# Reading a minibinder's interface with FMN reductase

The starting design is a 65-residue minibinder that lays its second and third helices against FMN reductase (NADPH) from Hyphomicrobiales.

Target sequence: MSSSRIIAISGSVSLSSNTRVVLEDVLERLSERVEAAVEVIDIGEIAHVLGPTKLRTDAPAEIERLLEAVEGSDLILAGAPVYKGSYPGLFKHFIDLIDYRALVGRPVGLIATGGSDRHALVIEHQLRPLFGFFNARTLPTGVFISTPQHDRGIIIDPLVRARLDALVDEAVEALARHAVAA

Starting binder: SPGETLAEARARARRVVEEILPIADEEDRRTVERIAKFLRYDDLKLAQDAVRIFRQLLKMVRAAQ

This is the structural model for those sequences.
């Protein structure tokens, strides 16, 4: 079976996060359009093991498996709530453990949630440069969702939904192009 | 879904709402009202969006039971 592997990283440290709900919406839309094996890496669920992991060589098997899943994926969806104007520290810590060579050319979709539209540039100023370090192929449309635009992570604003559709279209195109190159 | 008409999408949306309302709290009902506005347009995409959103809400409401 030659299905795509899609990894969504939910950067919230909170349980039952709105960021995760948004990511699951994207994953459902992708699964309707492509044959895919999907996994969500929830930073909040692994925080207690991730937090004390200093070096990749000391990573517990649970953390090592998740890092390998990211490094072996065909598409990454990175979703993060805005904490103090940026992505959460524990999200960054997980990214710090990824081999710097592992994501060259990797398609990456960027999603962020925040309290207000003032934080919308977190995608361009924080998330995109982070994955740019890896020479990843970040998808052109980033999706920022402010609190009034969703109900408990369910996106209700039509303009935000249109941007989400654009991100999904770009992800599908990237998966099709990646499959041909492989 | 491919080939779906606007009338069919609206009917799907209403059926999902009928499952939500008996178990909905006040917050859920306000959300239903916000999403139902999409059904006022003669726009198939918006109606299909409403179905997806209502299904997400139903799942959330059921999980809270």
């Amino acid at each position: 079976m030659s299905s795509s592997r899609i990894i969504a990283i939910s950067g919230s440290v909170s349980l039952s996060s709105n960021t995760r709900v948004v990511l699951e919406d994207v994953l459902e839309r992708l699964s309707e359009r492509v044959e895919a094996a999907v996994e969500v890496i929830d930073i909040g669920e692994i925080a207690h093991v991730l937090g004390p992991t200093k070096l990749r060589t000391d990573a517990p098997a649970e953390i090592e498996r998740l890092l390998e899943a990211v490094e072996g994926s065909d598409l990454i969806l990175a979703g993060a709530p805005v904490y103090k104007g940026s992505y959460p520290g524990l999200f960054k810590h997980f990214i710090d453990l990824i081999d710097y060579r592992a994501l060259v050319g990797r398609p990456v979709g960027l999603i962020a949630t925040g309290g207000s539209d003032r934080h919308a540039l977190v995608i361009e100023h924080q998330l995109r440069p982070l994955f740019g370090f890896f020479n990843a192929r970040t998808l052109p449309t980033g999706v920022f969702i402010s609190t009034p635009q969703h109900d408990r992570g369910i996106i209700i604003d039509p303009l935000v939904r249109a941007r989400l559709d654009a991100l999904v279209d770009e992800a599908v195109e990237a998966l099709a192009r990646h499959a041909v190159a492989a | 879904s491919p080939g779906e008409t606007l009338a069919e999408a609206r009917a799907r949306a209403r059926r999902v709402v009928e499952e939500i309302l008996p178990i909905a709290d006040e917050e859920d009902r306000r959300t239903v009202e916000r999403i139902a506005k999409f059904l006022r347009y003669d726009d198939l995409k918006l109606a299909q969006d409403a179905v997806r959103i209502f299904r997400q809400l139903l799942k959330m409401v059921r999980a809270a039971q």

All structures here are computed, as is every verdict on whether a mutation helps or harms binding; nothing is measured.

Helix 2 follows a target loop, with binder E27 and D28 forming salt bridges to target R152. Helix 3 sets binder Q56, L57 and M60 against target I154, while binder K45, D49 and R52 pair with target D165, R161 and E32, respectively. Each candidate is made from, and compared with, the baseline: the best design so far.

## Helix 2 along the target loop

Does the T31R candidate hold onto the target as well as the starting design?

Result: No, it is predicted to hold on far less well. In helix 2, T31 rests on target D151 and hydrogen-bonds to it. Arginine might seem a natural partner for aspartate, but the candidate has no reliable pose, perhaps because so long a side chain cannot fit.

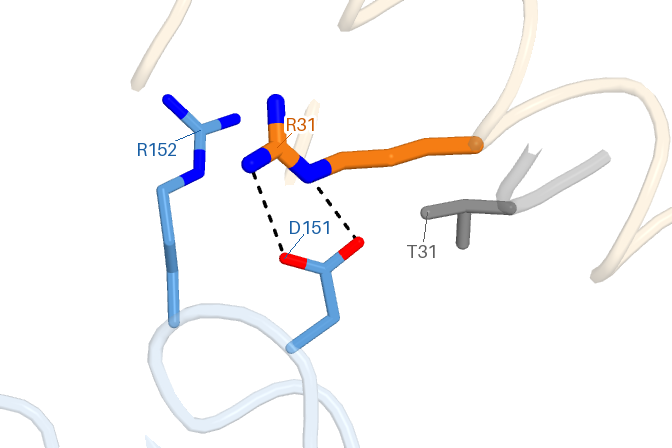
T31R beside target D151 and R152, with the old side chain gray, the new one orange and target residues blue. In every panel, a dashed line is a polar contact in that particular model; some don't hold up in repeat predictions, and the text doesn't count them.

True or false: a candidate with D28P and R34N binds about as well as the baseline?

Result: False; predicted binding is worse. Binder D28 pairs with target R152, and binder R34 touches target I156 and hydrogen-bonds to the backbone of target P148. The candidate's placement is uncertain. Proline removes a charge and can strain a helix, while asparagine shortens the reach, so either could be responsible.

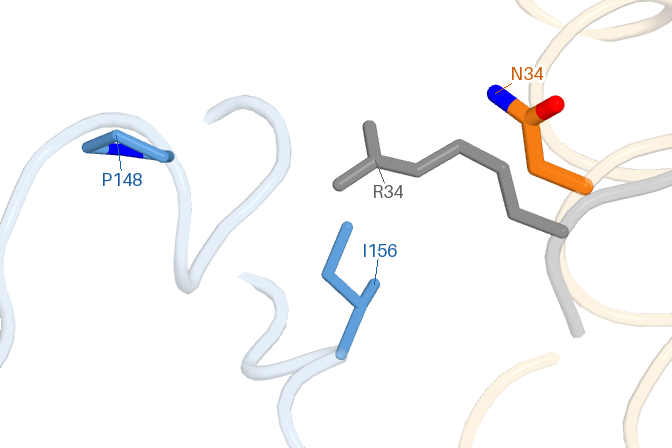
R34N with target P148 and I156.

Suppose we introduce E27L. What happens to binding?

Result: Computed binding falls sharply. Binder E27 lies against target R152 and forms a salt bridge with it, despite the nearby negative charge of target D151. Leucine removes both repulsion and attraction, and no dependable pose emerges to show why the cost is so large.

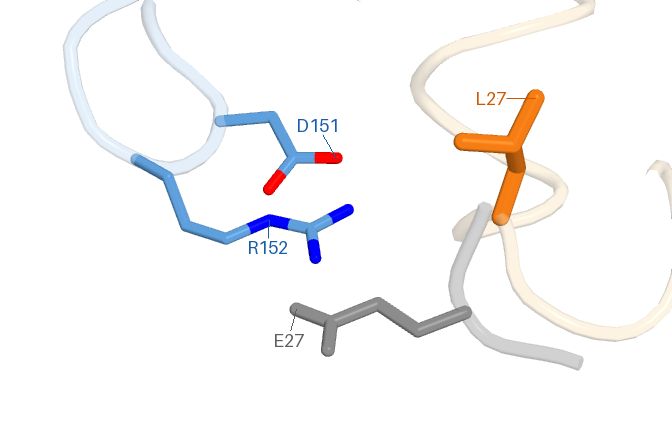
E27L with target D151 and R152.

## The face of helix 3

Would Q56Y hurt binding to the target?

Result: Yes, predicted binding suffers badly. Binder Q56 hydrogen-bonds to target D25 while leaning on target I154. With tyrosine the complex cannot be modelled confidently; a rigid ring may be unable to do both jobs.

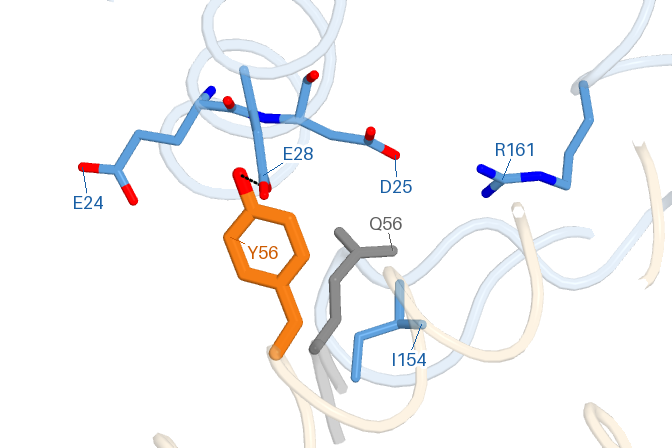
Q56Y among target E24, D25, E28, I154 and R161.

Do R52H and L57Q together leave affinity intact?

Result: No, expected affinity drops steeply. Binder R52 lies along target R29 and bridges to target E32, while binder L57 covers target I154. Histidine is shorter and mostly uncharged, and glutamine makes a greasy contact polar. The candidate finds no convincing position, and the two effects cannot be separated.

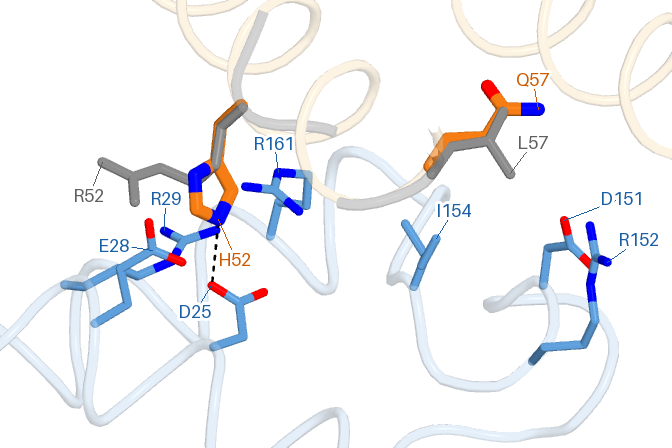
R52H and L57Q with target residues including E28, R29, I154 and R161.

## Around target I154, I156 and the adjoining helix

How would binding shift if the binder took on F38Y and L46S?

Result: It is predicted to strengthen, and both mutations enter the baseline. In helix 2, F38 touches target P158; tyrosine instead lies on target I156 and hydrogen-bonds to its backbone. Binder position 46, in helix 3, has no lasting target contact before or after. The added hydroxyl is a plausible explanation, though neither mutation is tested alone.

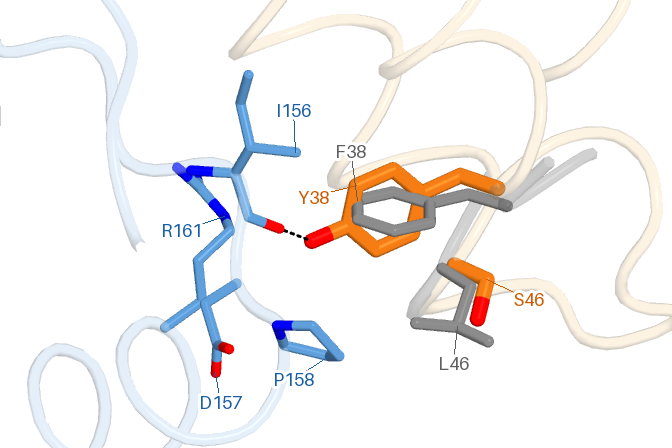
F38Y and L46S, shown with target I156, D157, P158 and R161.

With L57H, does the binder grip the target as well as before?

Result: No, its modelled grip is much weaker. Leucine's contact with target I154 gives way to an uncertain pose. A polar ring probably makes a poor partner for that hydrocarbon side chain.

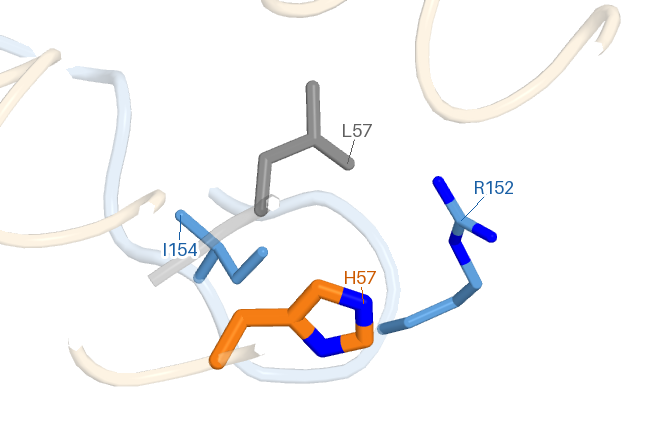
L57H laid onto the earlier design's pose, with target R152 and I154.

Consider a claim: the L57M candidate and the baseline bind about equally. True or false?

Result: False; the candidate is predicted to bind better and becomes the baseline. Flexible, nonpolar methionine keeps the contact with target I154. Elsewhere, binder E27 loses both its pairing with target R152 and its unfavorable closeness to target D151. These contacts do not clearly explain the gain.

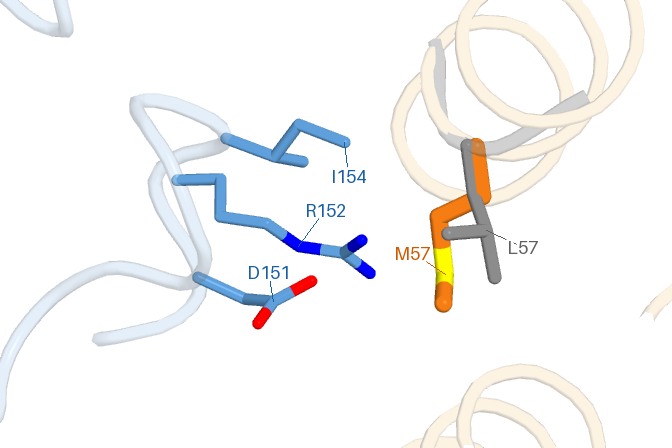
L57M with target D151, R152 and I154.

What happens to binding if we make K45Q?

Result: Predicted binding decreases greatly. In helix 3, K45 forms a salt bridge with target D165, which neutral glutamine only grazes. Binder I53 also loses touch with target I156. The positive charge appears to anchor this end of the helix.

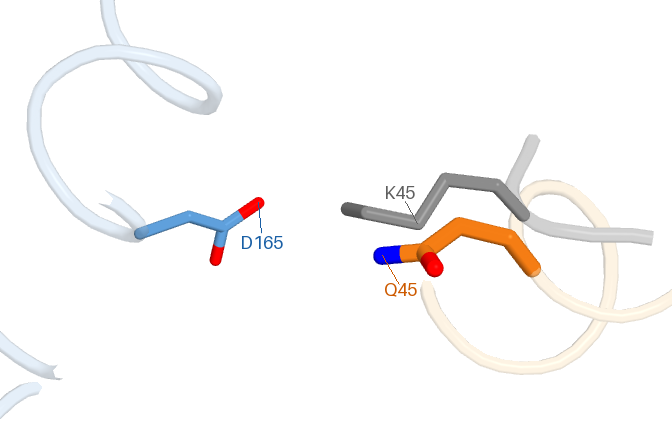
K45Q with target D165.

Does I53M do binding any harm?

Result: No, it is predicted to help, and it is carried forward. Both side chains reach from helix 3 to target I154, I156 and R161, so unbranched methionine may simply fit that surface more comfortably. Binder T31 also regains its hydrogen bond and packing with target D151, although binder E27 again sits near that negative charge.

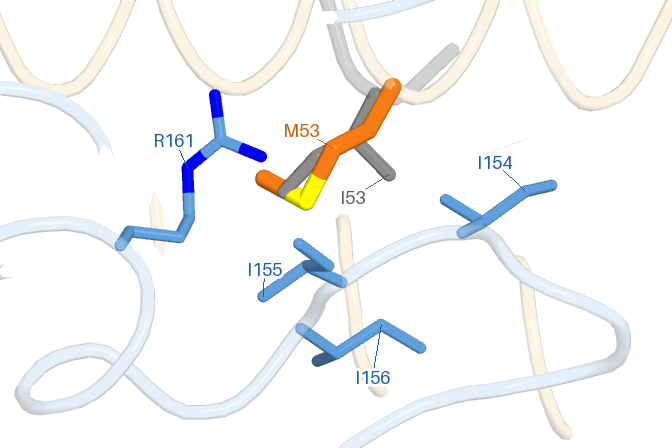
I53M with target I154, I155, I156 and R161.

Is affinity preserved when the binder takes D25N and M57L?

Result: Computed affinity actually increases, making this the baseline. The binder's own residue 25 lies in a loop and has no persistent target contact in either form. Binder position 57 returns to leucine, still against target I154. Meanwhile, target R152 recovers its salt bridge with binder E27 and gains a hydrogen bond to binder T31. Since two mutations arrive together, we cannot conclude that leucine now beats methionine.

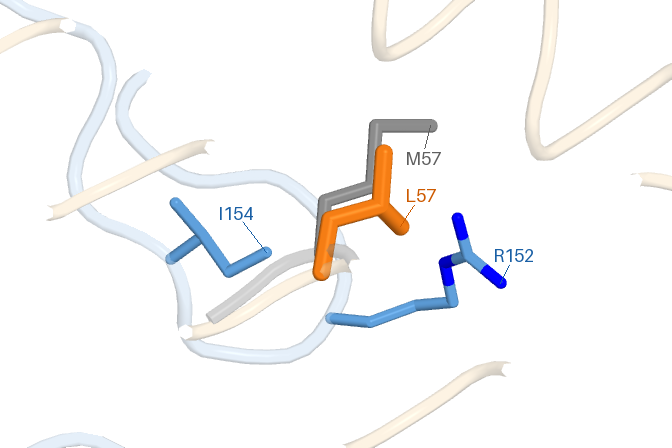
M57L with target R152 and I154.

## The center of the interface and its polar edges

Which way, if any, would M53Y move binding?

Result: It is expected to weaken greatly. Methionine spans target I154, I156 and R161. Of these, tyrosine keeps only I154, and it turns to hydrogen-bond with target D25 and R29. Binder Y38 also shifts its backbone hydrogen bond from target I156 to I155. The new bonds apparently cannot repay the disturbed packing.

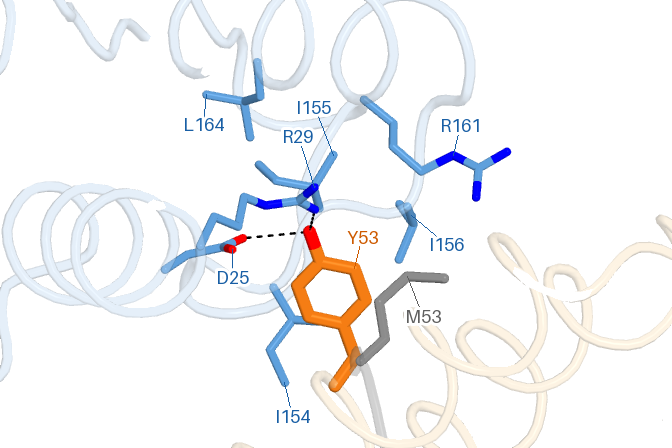
M53Y with target residues including D25, R29, I154, I156 and R161.

Does a candidate carrying E27S and R52K hold on as well as the baseline?

Result: No, it is modelled to hold on less well. Serine gives up glutamate's salt bridge with target R152. Lysine keeps arginine's charge but only brushes target E32 and R161, losing the bridge to E32 and the packing on target R29. Either shortened side chain could account for the decline.

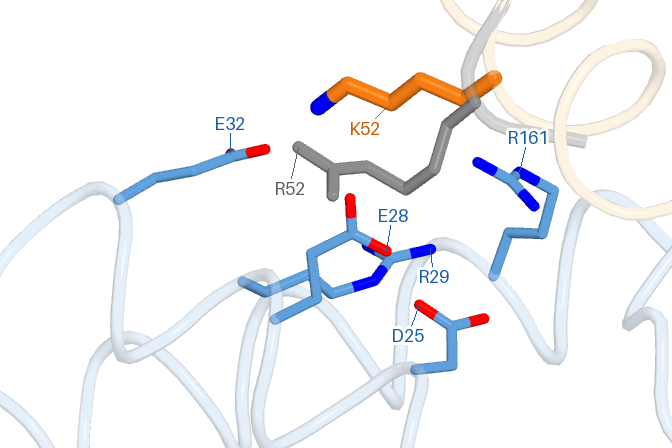
R52K with target D25, E28, R29, E32 and R161.

True or false: Y38N makes little difference to binding?

Result: False; predicted binding is far worse. In this baseline, tyrosine rests on target I156, P158 and R161 and hydrogen-bonds to the I156 backbone. Asparagine can form hydrogen bonds too, but it makes no stable target contact, presumably because it is too short.

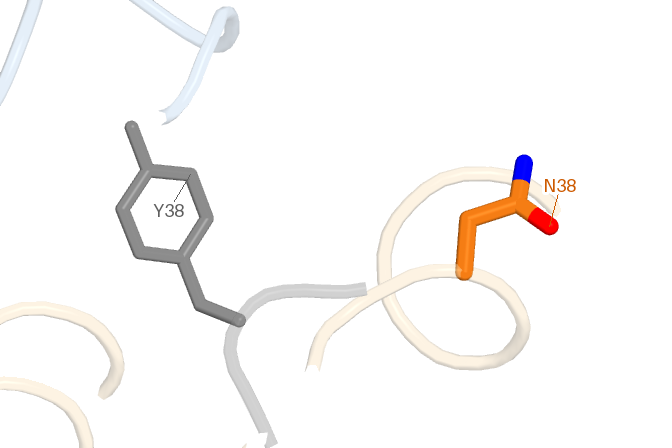
Y38N, with the old binder laid onto the new pose.

If we introduce T31V, what becomes of binding?

Result: Computed binding decreases. Valine has nearly threonine's shape and still touches target D151, but the hydrogen bonds to target D151 and R152 disappear. Binder E27 and R34 also lose their salt bridges, suggesting that the hydroxyl helps organize this polar network.

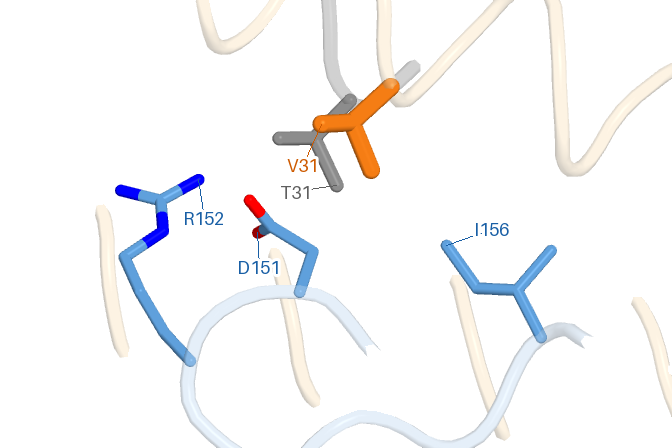
T31V with target D151, R152 and I156.

Would M53W cost the binder anything?

Result: Yes, predicted binding suffers heavily. Methionine's fit against target I154, I156 and R161 is replaced by a pose too uncertain to read. Taken with the tyrosine candidate, this suggests that bulky rings do not suit the position.

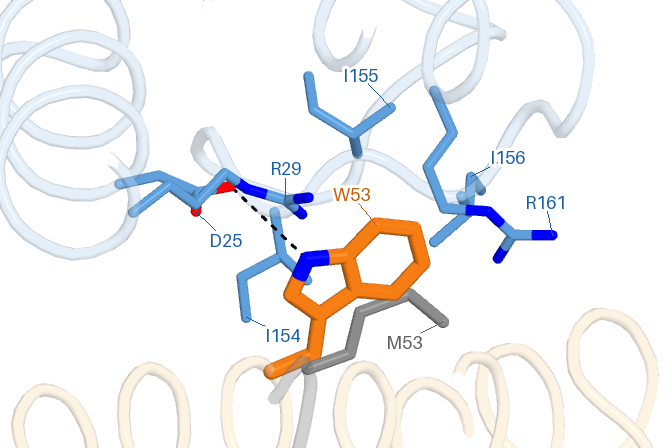
M53W with target residues including D25, R29, I154, I156 and R161.

## The whole interface

The best design carries D25N, F38Y, L46S and I53M. Its interface is modelled with confidence, and it is predicted to bind far better than the starting design.

Final binder: SPGETLAEARARARRVVEEILPIANEEDRRTVERIAKYLRYDDLKSAQDAVRMFRQLLKMVRAAQ

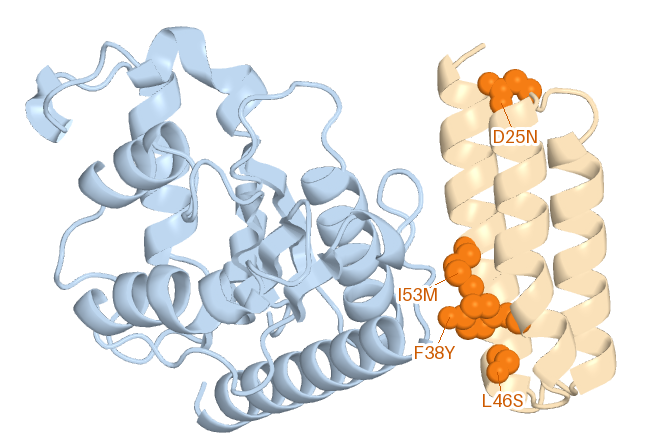
The final complex, with the target pale blue, the binder pale orange and side chains that differ from the start as orange spheres.

What does this target want from a binder? The predictions favor nonpolar cover over target I154 and I156: methionine at binder position 53, leucine or methionine at 57, and beside them a tyrosine at 38 that both packs and reaches the target backbone. Around that center, they favor binder T31 and E27 facing target D151 and R152, binder K45 facing target D165, and glutamine over tyrosine at binder position 56. They also support keeping binder D28, R34 and R52 for their salt bridges, though these are tested only in paired mutations.

On the binder, the predictions argue against large rings at 53, polar side chains at 57, a short side chain at 38, arginine or valine at 31, and removing the charge at 27 or 45.